# Designing a nanobody against a Bacteroidota peptidase A2 domain-containing protein

Target, a peptidase A2 domain-containing protein (possibly one domain of it): MAKIPVELIELEHHNYHLLVQGKFEDGEKGYWIIDTGASKTVFDKKLEQYYTLVEPASDEEYQSAGISEGMVETGVGELQAMAFGKLKIKAQKVALINLEHVNEIYRKYRDVRICGLLGSDLLKKYQCVIDYKYETISFSRPRK

Starting nanobody, numbered sequentially rather than by an antibody scheme: EVQLVESGGGLVQAGGSLRLSCVASGINLENRLLAWYRQPPGNERDWVATILPQLRFYADSVKGRFTVSRDNAKNTLYLQMNSLEPEDTATYYCWDSDYNIWGQGTLVTVSS

Co-folded model of the target and the binder:
Amino acid sequence: MAKIPVELIELEHHNYHLLVQGKFEDGEKGYWIIDTGASKTVFDKKLEQYYTLVEPASDEEYQSAGISEGMVETGVGELQAMAFGKLKIKAQKVALINLEHVNEIYRKYRDVRICGLLGSDLLKKYQCVIDYKYETISFSRPRK
Amino acid sequence: EVQLVESGGGLVQAGGSLRLSCVASGINLENRLLAWYRQPPGNERDWVATILPQLRFYADSVKGRFTVSRDNAKNTLYLQMNSLEPEDTATYYCWDSDYNIWGQGTLVTVSS
């Protein structure tokens, strides 16, 4: 189990957002917004050094899904292993979204780099507990 | 071919409400970062609201009055505008961050 601080930020009338800091294998740090309502963890598409693209299965998959040519619904990447406190999060698939706009919004409040959003897939896998009283999040090894 | 089409603009009295729609084609809006912007007459385009899957962000000038939402089944982004003020008069645009595309806009005029 790893327990680390979260930062509670009020962005509008009683709308609180939680930030948690993670660390990449190269030692660089990035902030994650905790998004319990998202089914999929999101990573910043522009941070290409930390993921590899997951190739689409085939051109047939695009057409059978009813998606317009030259267009993919959502990019998927394999995010490298990273750490939250002492707990290592193994490499995993994430949705890739350009988060420059989110960072433009956050610059008004904090001088931090938002690298992603922690979705329920990751939060459930690592049995996370979000503690508003002590302003912490804990991560535990995945359940069998 | 990706298209965003706004609708629902019009003339409304101060204090009134309108709901704007942005229908997408060629992309699935689910799990995307989308935003509303507005351009007052003779001015630059200003950010209004942004939606991610469950997170919402609002410009200070519209907090508490505007609500952004999304209906994935209809592939439609919404902006509910309440307690409208003359300063809200603008052409409103929806925007998709990943493709950096804009709709044609829908005009909202708020009379005093």

Every structure and effect on binding here is a computational judgment of a predicted interface, not a measurement.

## CDR2 and the neighboring loops

What happens when the binder takes L52E/R56S/S97N, spanning CDR2 and CDR3?

Result: A large predicted loss, so the starting nanobody remains the working design. Binder L52 rests against target V102 and L117, while R56 and S97 only graze the target. The candidate cannot be placed reliably. Burying a charge among hydrophobic side chains is a plausible cause, though L52E is not tested alone.

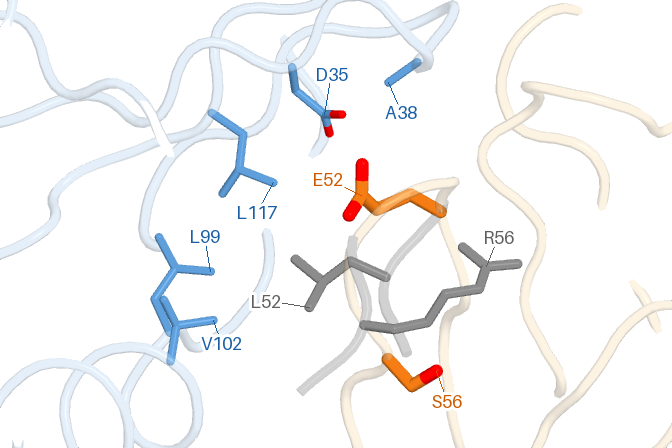
L52E/R56S, with old side chains in gray, new ones in orange, and target D35, A38, L99, V102 and L117 in blue. Each close-up shows one of several predicted models, with close polar atoms joined by dashes; the description keeps to bonds found in a majority of the models.

How does T50M in CDR2 fare?

Result: It is predicted to be very harmful and is dropped. Binder T50 lies against target H101 and hydrogen-bonds to it. With methionine, no convincing binding arrangement emerges, probably because the longer side chain lacks the hydroxyl and crowds the histidine.

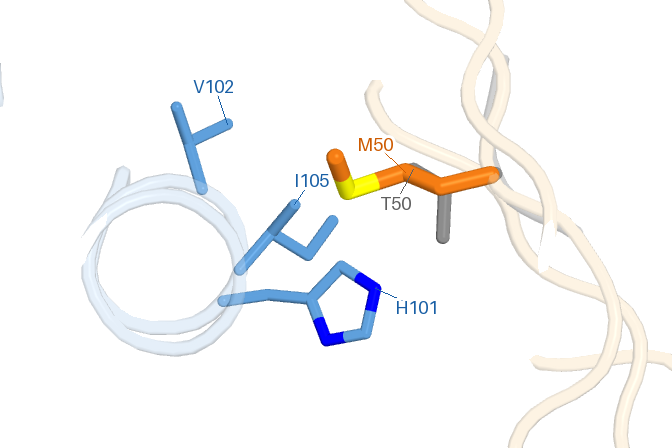
T50M overlaid on the working design's pose, beside target H101, V102 and I105.

What does R32A/Q54T do across CDR1 and CDR2?

Result: The predicted effect is negative, and neither substitution is kept. Binder position 32 trades glancing contact with target E73 and I97 for a brush with S39. Binder Q54 leans on target G37, whereas T54 hydrogen-bonds to D35. The pose also shifts, separating binder N28 from target E73 and binder L52 from target V102. These losses may outweigh the new bond.

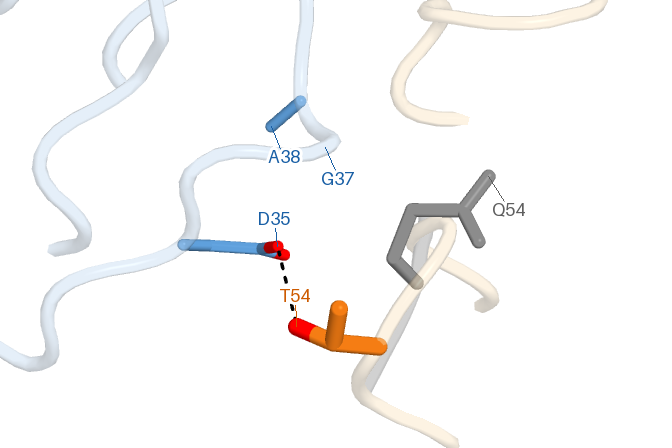
Q54T with target D35, G37 and A38.

What follows from E30Y/L33M/T50M, again in CDR1 and CDR2?

Result: The predicted loss is large, and the working design stands. Binder E30 is peripheral, near target T74, but binder L33 meets target I97 and H101, and T50 bonds to that histidine. The candidate has no dependable pose. T50M alone could account for this, so the other substitutions cannot be judged.

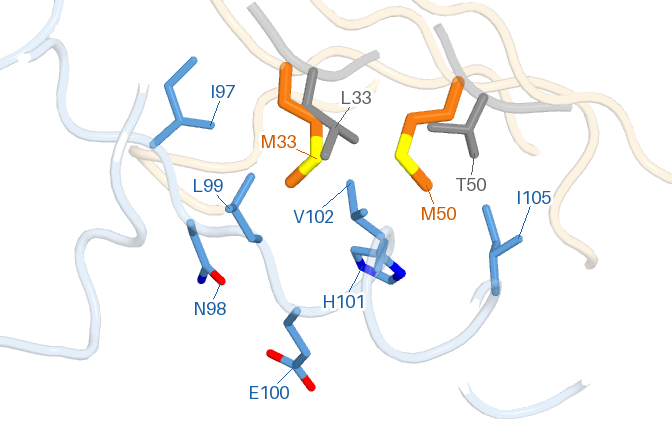
L33M/T50M beside target I97 through V102 and I105.

How does N31F/L52Y, placing aromatic rings in CDR1 and CDR2, compare?

Result: A predicted gain makes this the working design. Binder N31 scarcely reaches target I97, whereas F31 lies against K40, G70 and M71. Binder Y52 keeps target L117 and exchanges V102 for V42 and I97. Binder R32 gains target T74, while binder N28 loses packing and a hydrogen bond at target E73. Burying more nonpolar surface may explain the benefit, but neither ring can be credited separately.

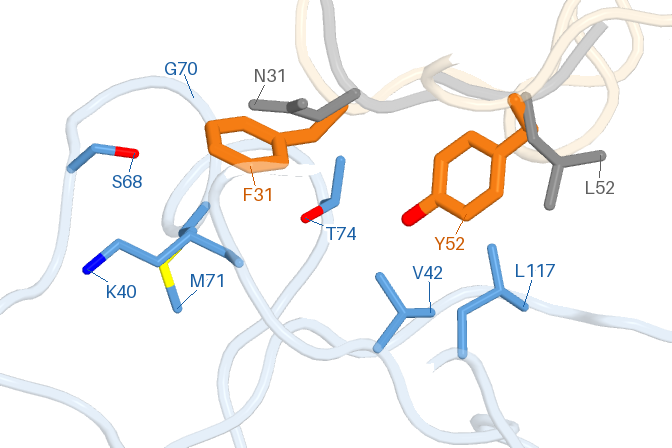
N31F/L52Y among target K40, V42, G70, M71, T74 and L117.

## CDR2 along the target's strands and D35 loop

What is the effect of L55Y in CDR2?

Result: It is predicted to be harmful, so leucine stays. Binder L55 touches target H17, I33, D35 and L117. Tyrosine gives up L117 but reaches target I34 and hydrogen-bonds to its backbone. Binder R56 loses its backbone bond to target N15, and binder K63 leaves target E12, suggesting that accommodating the rigid ring disturbs other contacts.

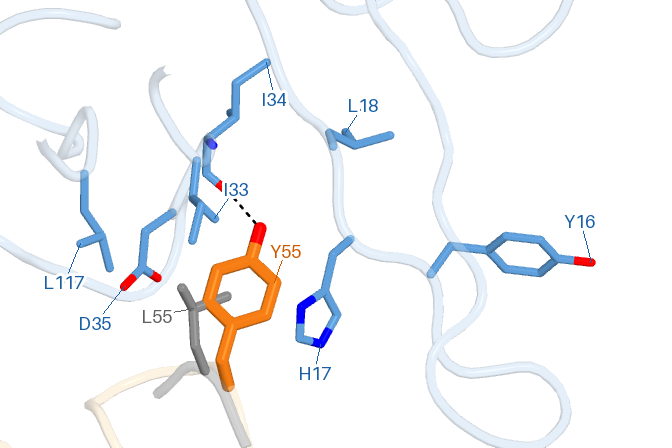
L55Y with target H17, I33, I34, D35 and L117.

Where does N28D/F57L, in CDR1 and CDR2, leave the design?

Result: The pair is predicted to be harmless but offers no advantage and is not adopted. Binder N28 contacts target G70 and bonds through its backbone to E73; D28 only skims E73. Binder L57 retains target L11, I105 and Y106 but not H17, and binder F31 and L55 also shed some packing. Leucine may preserve enough of the hydrophobic contact.

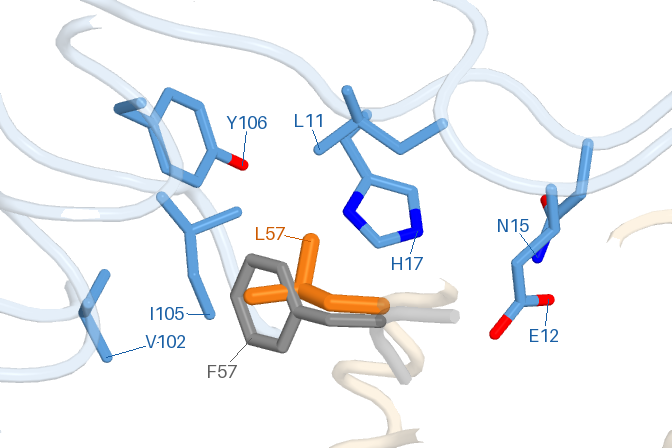
F57L facing target L11, H17, V102, I105 and Y106.

What comes of Y52N/R56N/Y58R, all in CDR2?

Result: The predicted effect is strongly negative, and the candidate is discarded. Binder Y52 covers target V42, I97 and L117, while the backbones of binder R56 and Y58 bond to target N15 and E12, respectively. No trustworthy pose remains after the change. Small, polar asparagine seems poorly suited to position 52, although the other substitutions may contribute.

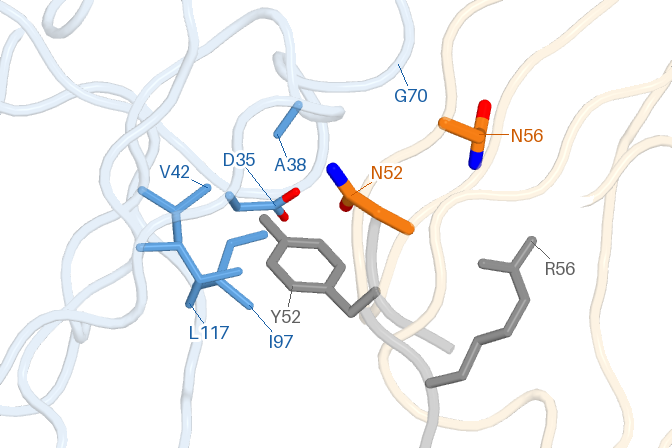
Y52N/R56N near target D35, V42, I97 and L117.

How does the shorter side chain of Q54S perform in CDR2?

Result: It is predicted to be helpful and joins the working design. Serine keeps glutamine's contact with target G37 and adds a hydrogen bond to D35, although binder R32 loosens from target T74. A small hydroxyl-bearing residue seems to suit this acidic spot. Threonine also bonds to D35, but its branching or the accompanying R32A may explain that candidate's different outcome.

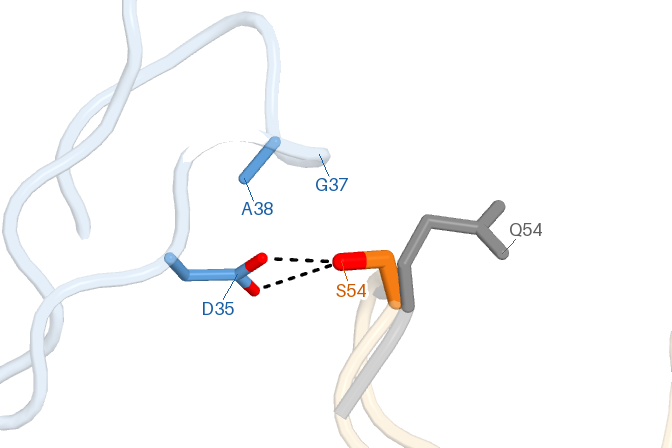
Q54S beside target D35, G37 and A38.

What happens with R32T/S54W/L55F in CDR1 and CDR2?

Result: This brings a large predicted loss and is not kept. Binder position 32 stays marginal, and F55 touches the same target residues as leucine. Binder W54 spreads over target D35, G37 and A38 without serine's hydrogen bond. Binder P53 loses target A38, and the salt bridge from binder D98 to target K45 disappears. Bulk at 54 is a likely, though unisolated, cause.

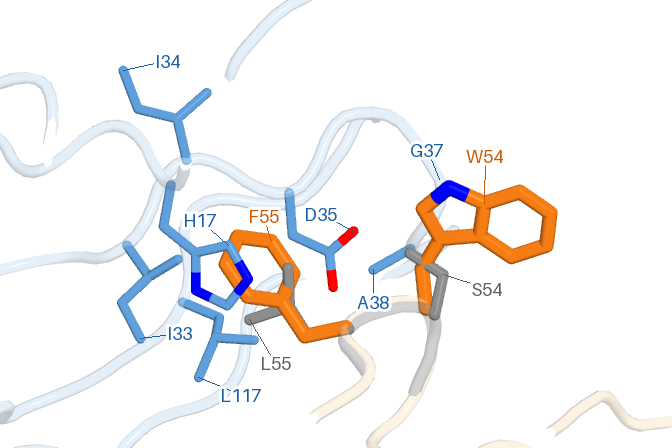
S54W/L55F with target H17, I33, D35, G37, A38 and L117.

## CDR1 and the surface around target M71

What does F31D/R32N in CDR1 do?

Result: It is predicted to be very harmful, leaving the working design unchanged. Binder F31 rests on target G70 and M71, while R32 lightly brushes target T74 and I97. The candidate's placement becomes uncertain. Replacing the ring with a short, charged side chain probably removes useful packing, though R32N may share responsibility.

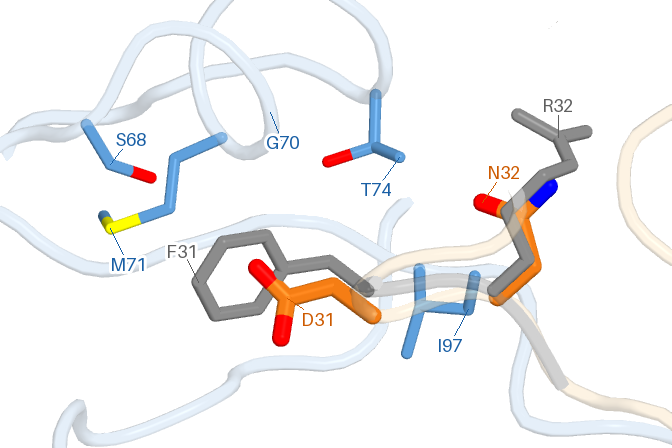
F31D/R32N overlaid on the working design's pose, near target G70, M71, T74 and I97.

And what about F31E alone?

Result: The predicted effect is negative, so F31 stays. Glutamate still touches target M71 but loses G70. Neither its new hydrogen bond to target S39 nor new contact between binder D98 and target T74 compensates, suggesting that this surface prefers a nonpolar ring to an acid.

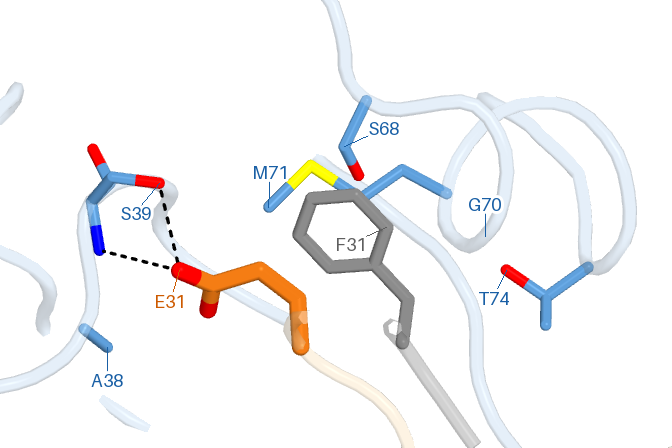
F31E with target S39, G70, M71 and T74.

## CDR2 around target L117 and H17

How does P53K in CDR2 compare?

Result: This is a predicted gain and is carried forward. Binder P53 contacts target A38; lysine keeps that contact and extends to L117. Binder D98 gains a hydrogen bond to the backbone of target N98, while binder S54 and L55 lose packing on target G37 and D35, respectively. Lysine forms no salt bridge, so its hydrocarbon stem or greater backbone freedom may matter more than its charge.

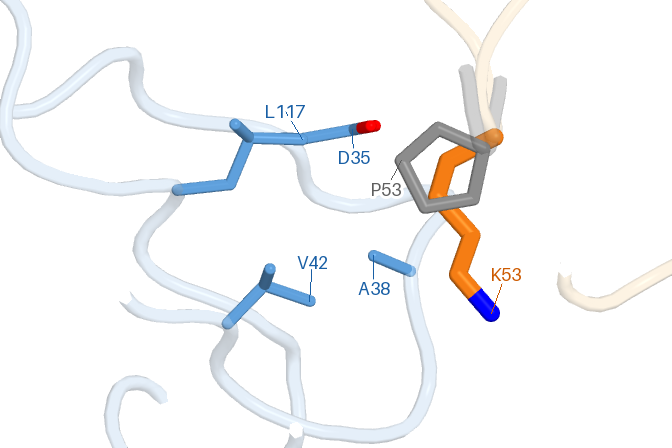
P53K among target D35, A38, V42 and L117.

What is the outcome of Y52I/Y58G/Y99I in CDR2 and CDR3?

Result: The predicted effect is positive, and all three enter the working design. Binder I52 retains target I97 and L117 but releases V42. Binder G58 gives up packing on target E12 yet keeps the backbone bond, and position 99 loses its faint touch with target E73. Elsewhere, binder N28 gains target G70 and binder F31 gains target K40 and A95, while binder D98 leaves target I97 and N98. Smaller side chains may let CDR1 settle closer, but their individual roles are unresolved.

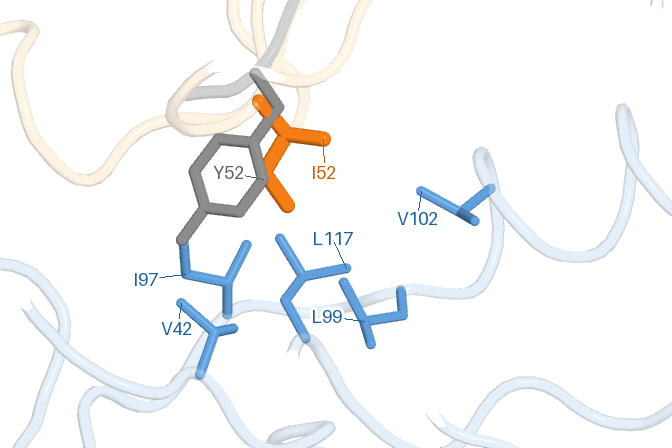
Y52I with target V42, I97, L99, V102 and L117.

What follows from S54F/G58L in CDR2?

Result: The predicted loss is large, and both are dropped. Binder F54 keeps the backbone bond to target D35 and covers G37 and A38, but cannot make serine's side-chain bond. Binder L58 touches target E12 without glycine's backbone bond. Binder T50, L55 and K63 gain packing, so the missing hydrogen bonds may matter more than added contact.

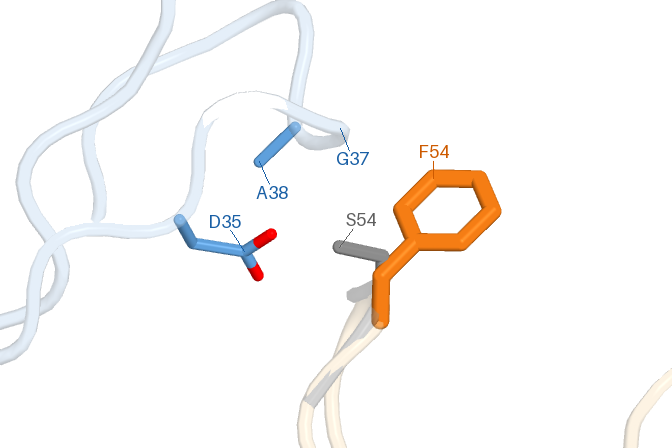
S54F next to target D35, G37 and A38.

How does F31T/F57W, in CDR1 and CDR2, fare?

Result: It is predicted to be strongly harmful and is set aside. Binder F31 spans target K40, G70, M71, T74 and A95, while binder F57 nestles among target L11, H17, V102, I105 and Y106. No reliable complex emerges for the candidate. Threonine may cover too little, tryptophan may need too much room, or both.

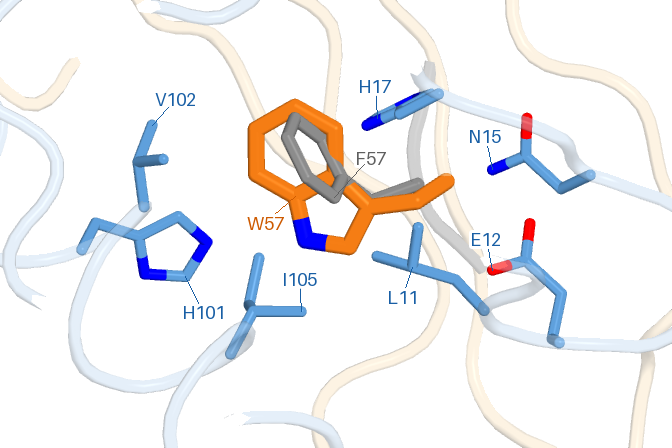
F57W overlaid on the working design's pose, with target L11, H17, V102 and I105.

What does a positive charge, L55R, do in CDR2?

Result: The predicted effect is neutral, so leucine remains. Arginine retains leucine's contacts with target I33, D35 and L117, adds H17, and forms a salt bridge with D35. Binder R56 gains a backbone bond to target H17. The cost of stripping water from the charges may offset these additions.

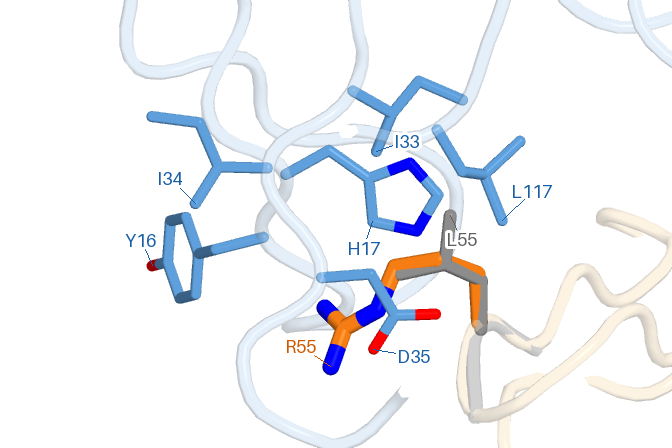
L55R beside target H17, I33, D35 and L117.

## The whole interface

The best design carries N31F/L52I/P53K/Q54S/Y58G/Y99I. It shows a large predicted gain over the start, with a confidently modelled interface.

Its sequence: EVQLVESGGGLVQAGGSLRLSCVASGINLEFRLLAWYRQPPGNERDWVATIIKSLRFGADSVKGRFTVSRDNAKNTLYLQMNSLEPEDTATYYCWDSDINIWGQGTLVTVSS

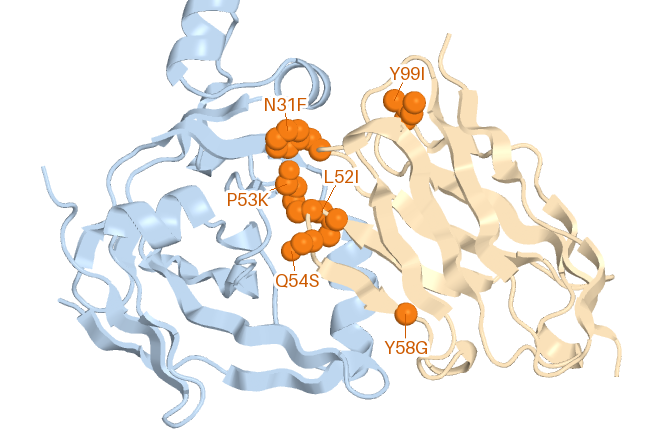
The final complex, with the target in pale blue, the binder in pale orange and substituted side chains as orange spheres.

The predictions favor an interface carried mainly by CDR2 and supported by CDR1. They favor an aromatic ring at binder 31 against target G70 and M71, a largely hydrophobic residue at binder 52 against target I97 and L117, and lysine's reach at binder 53. Small hydroxyl-bearing residues suit the polar spots: binder T50 for target H101, and binder S54 for target D35. Binder L33, W47 and W95 also surround that histidine, though none is tested alone.

Binder 55 accepts leucine or flexible arginine. At binder 57, phenylalanine and apparently leucine suit target L11, I105 and Y106, while binder 58 needs no side chain to bond to target E12.

On the binder, the predictions argue against methionine at 50, glutamate at 31 and tyrosine at 55. Less certainly, because the evidence comes from combined substitutions, they also disfavor acidic or small polar residues at 52, aromatic bulk at 54 and tryptophan at 57.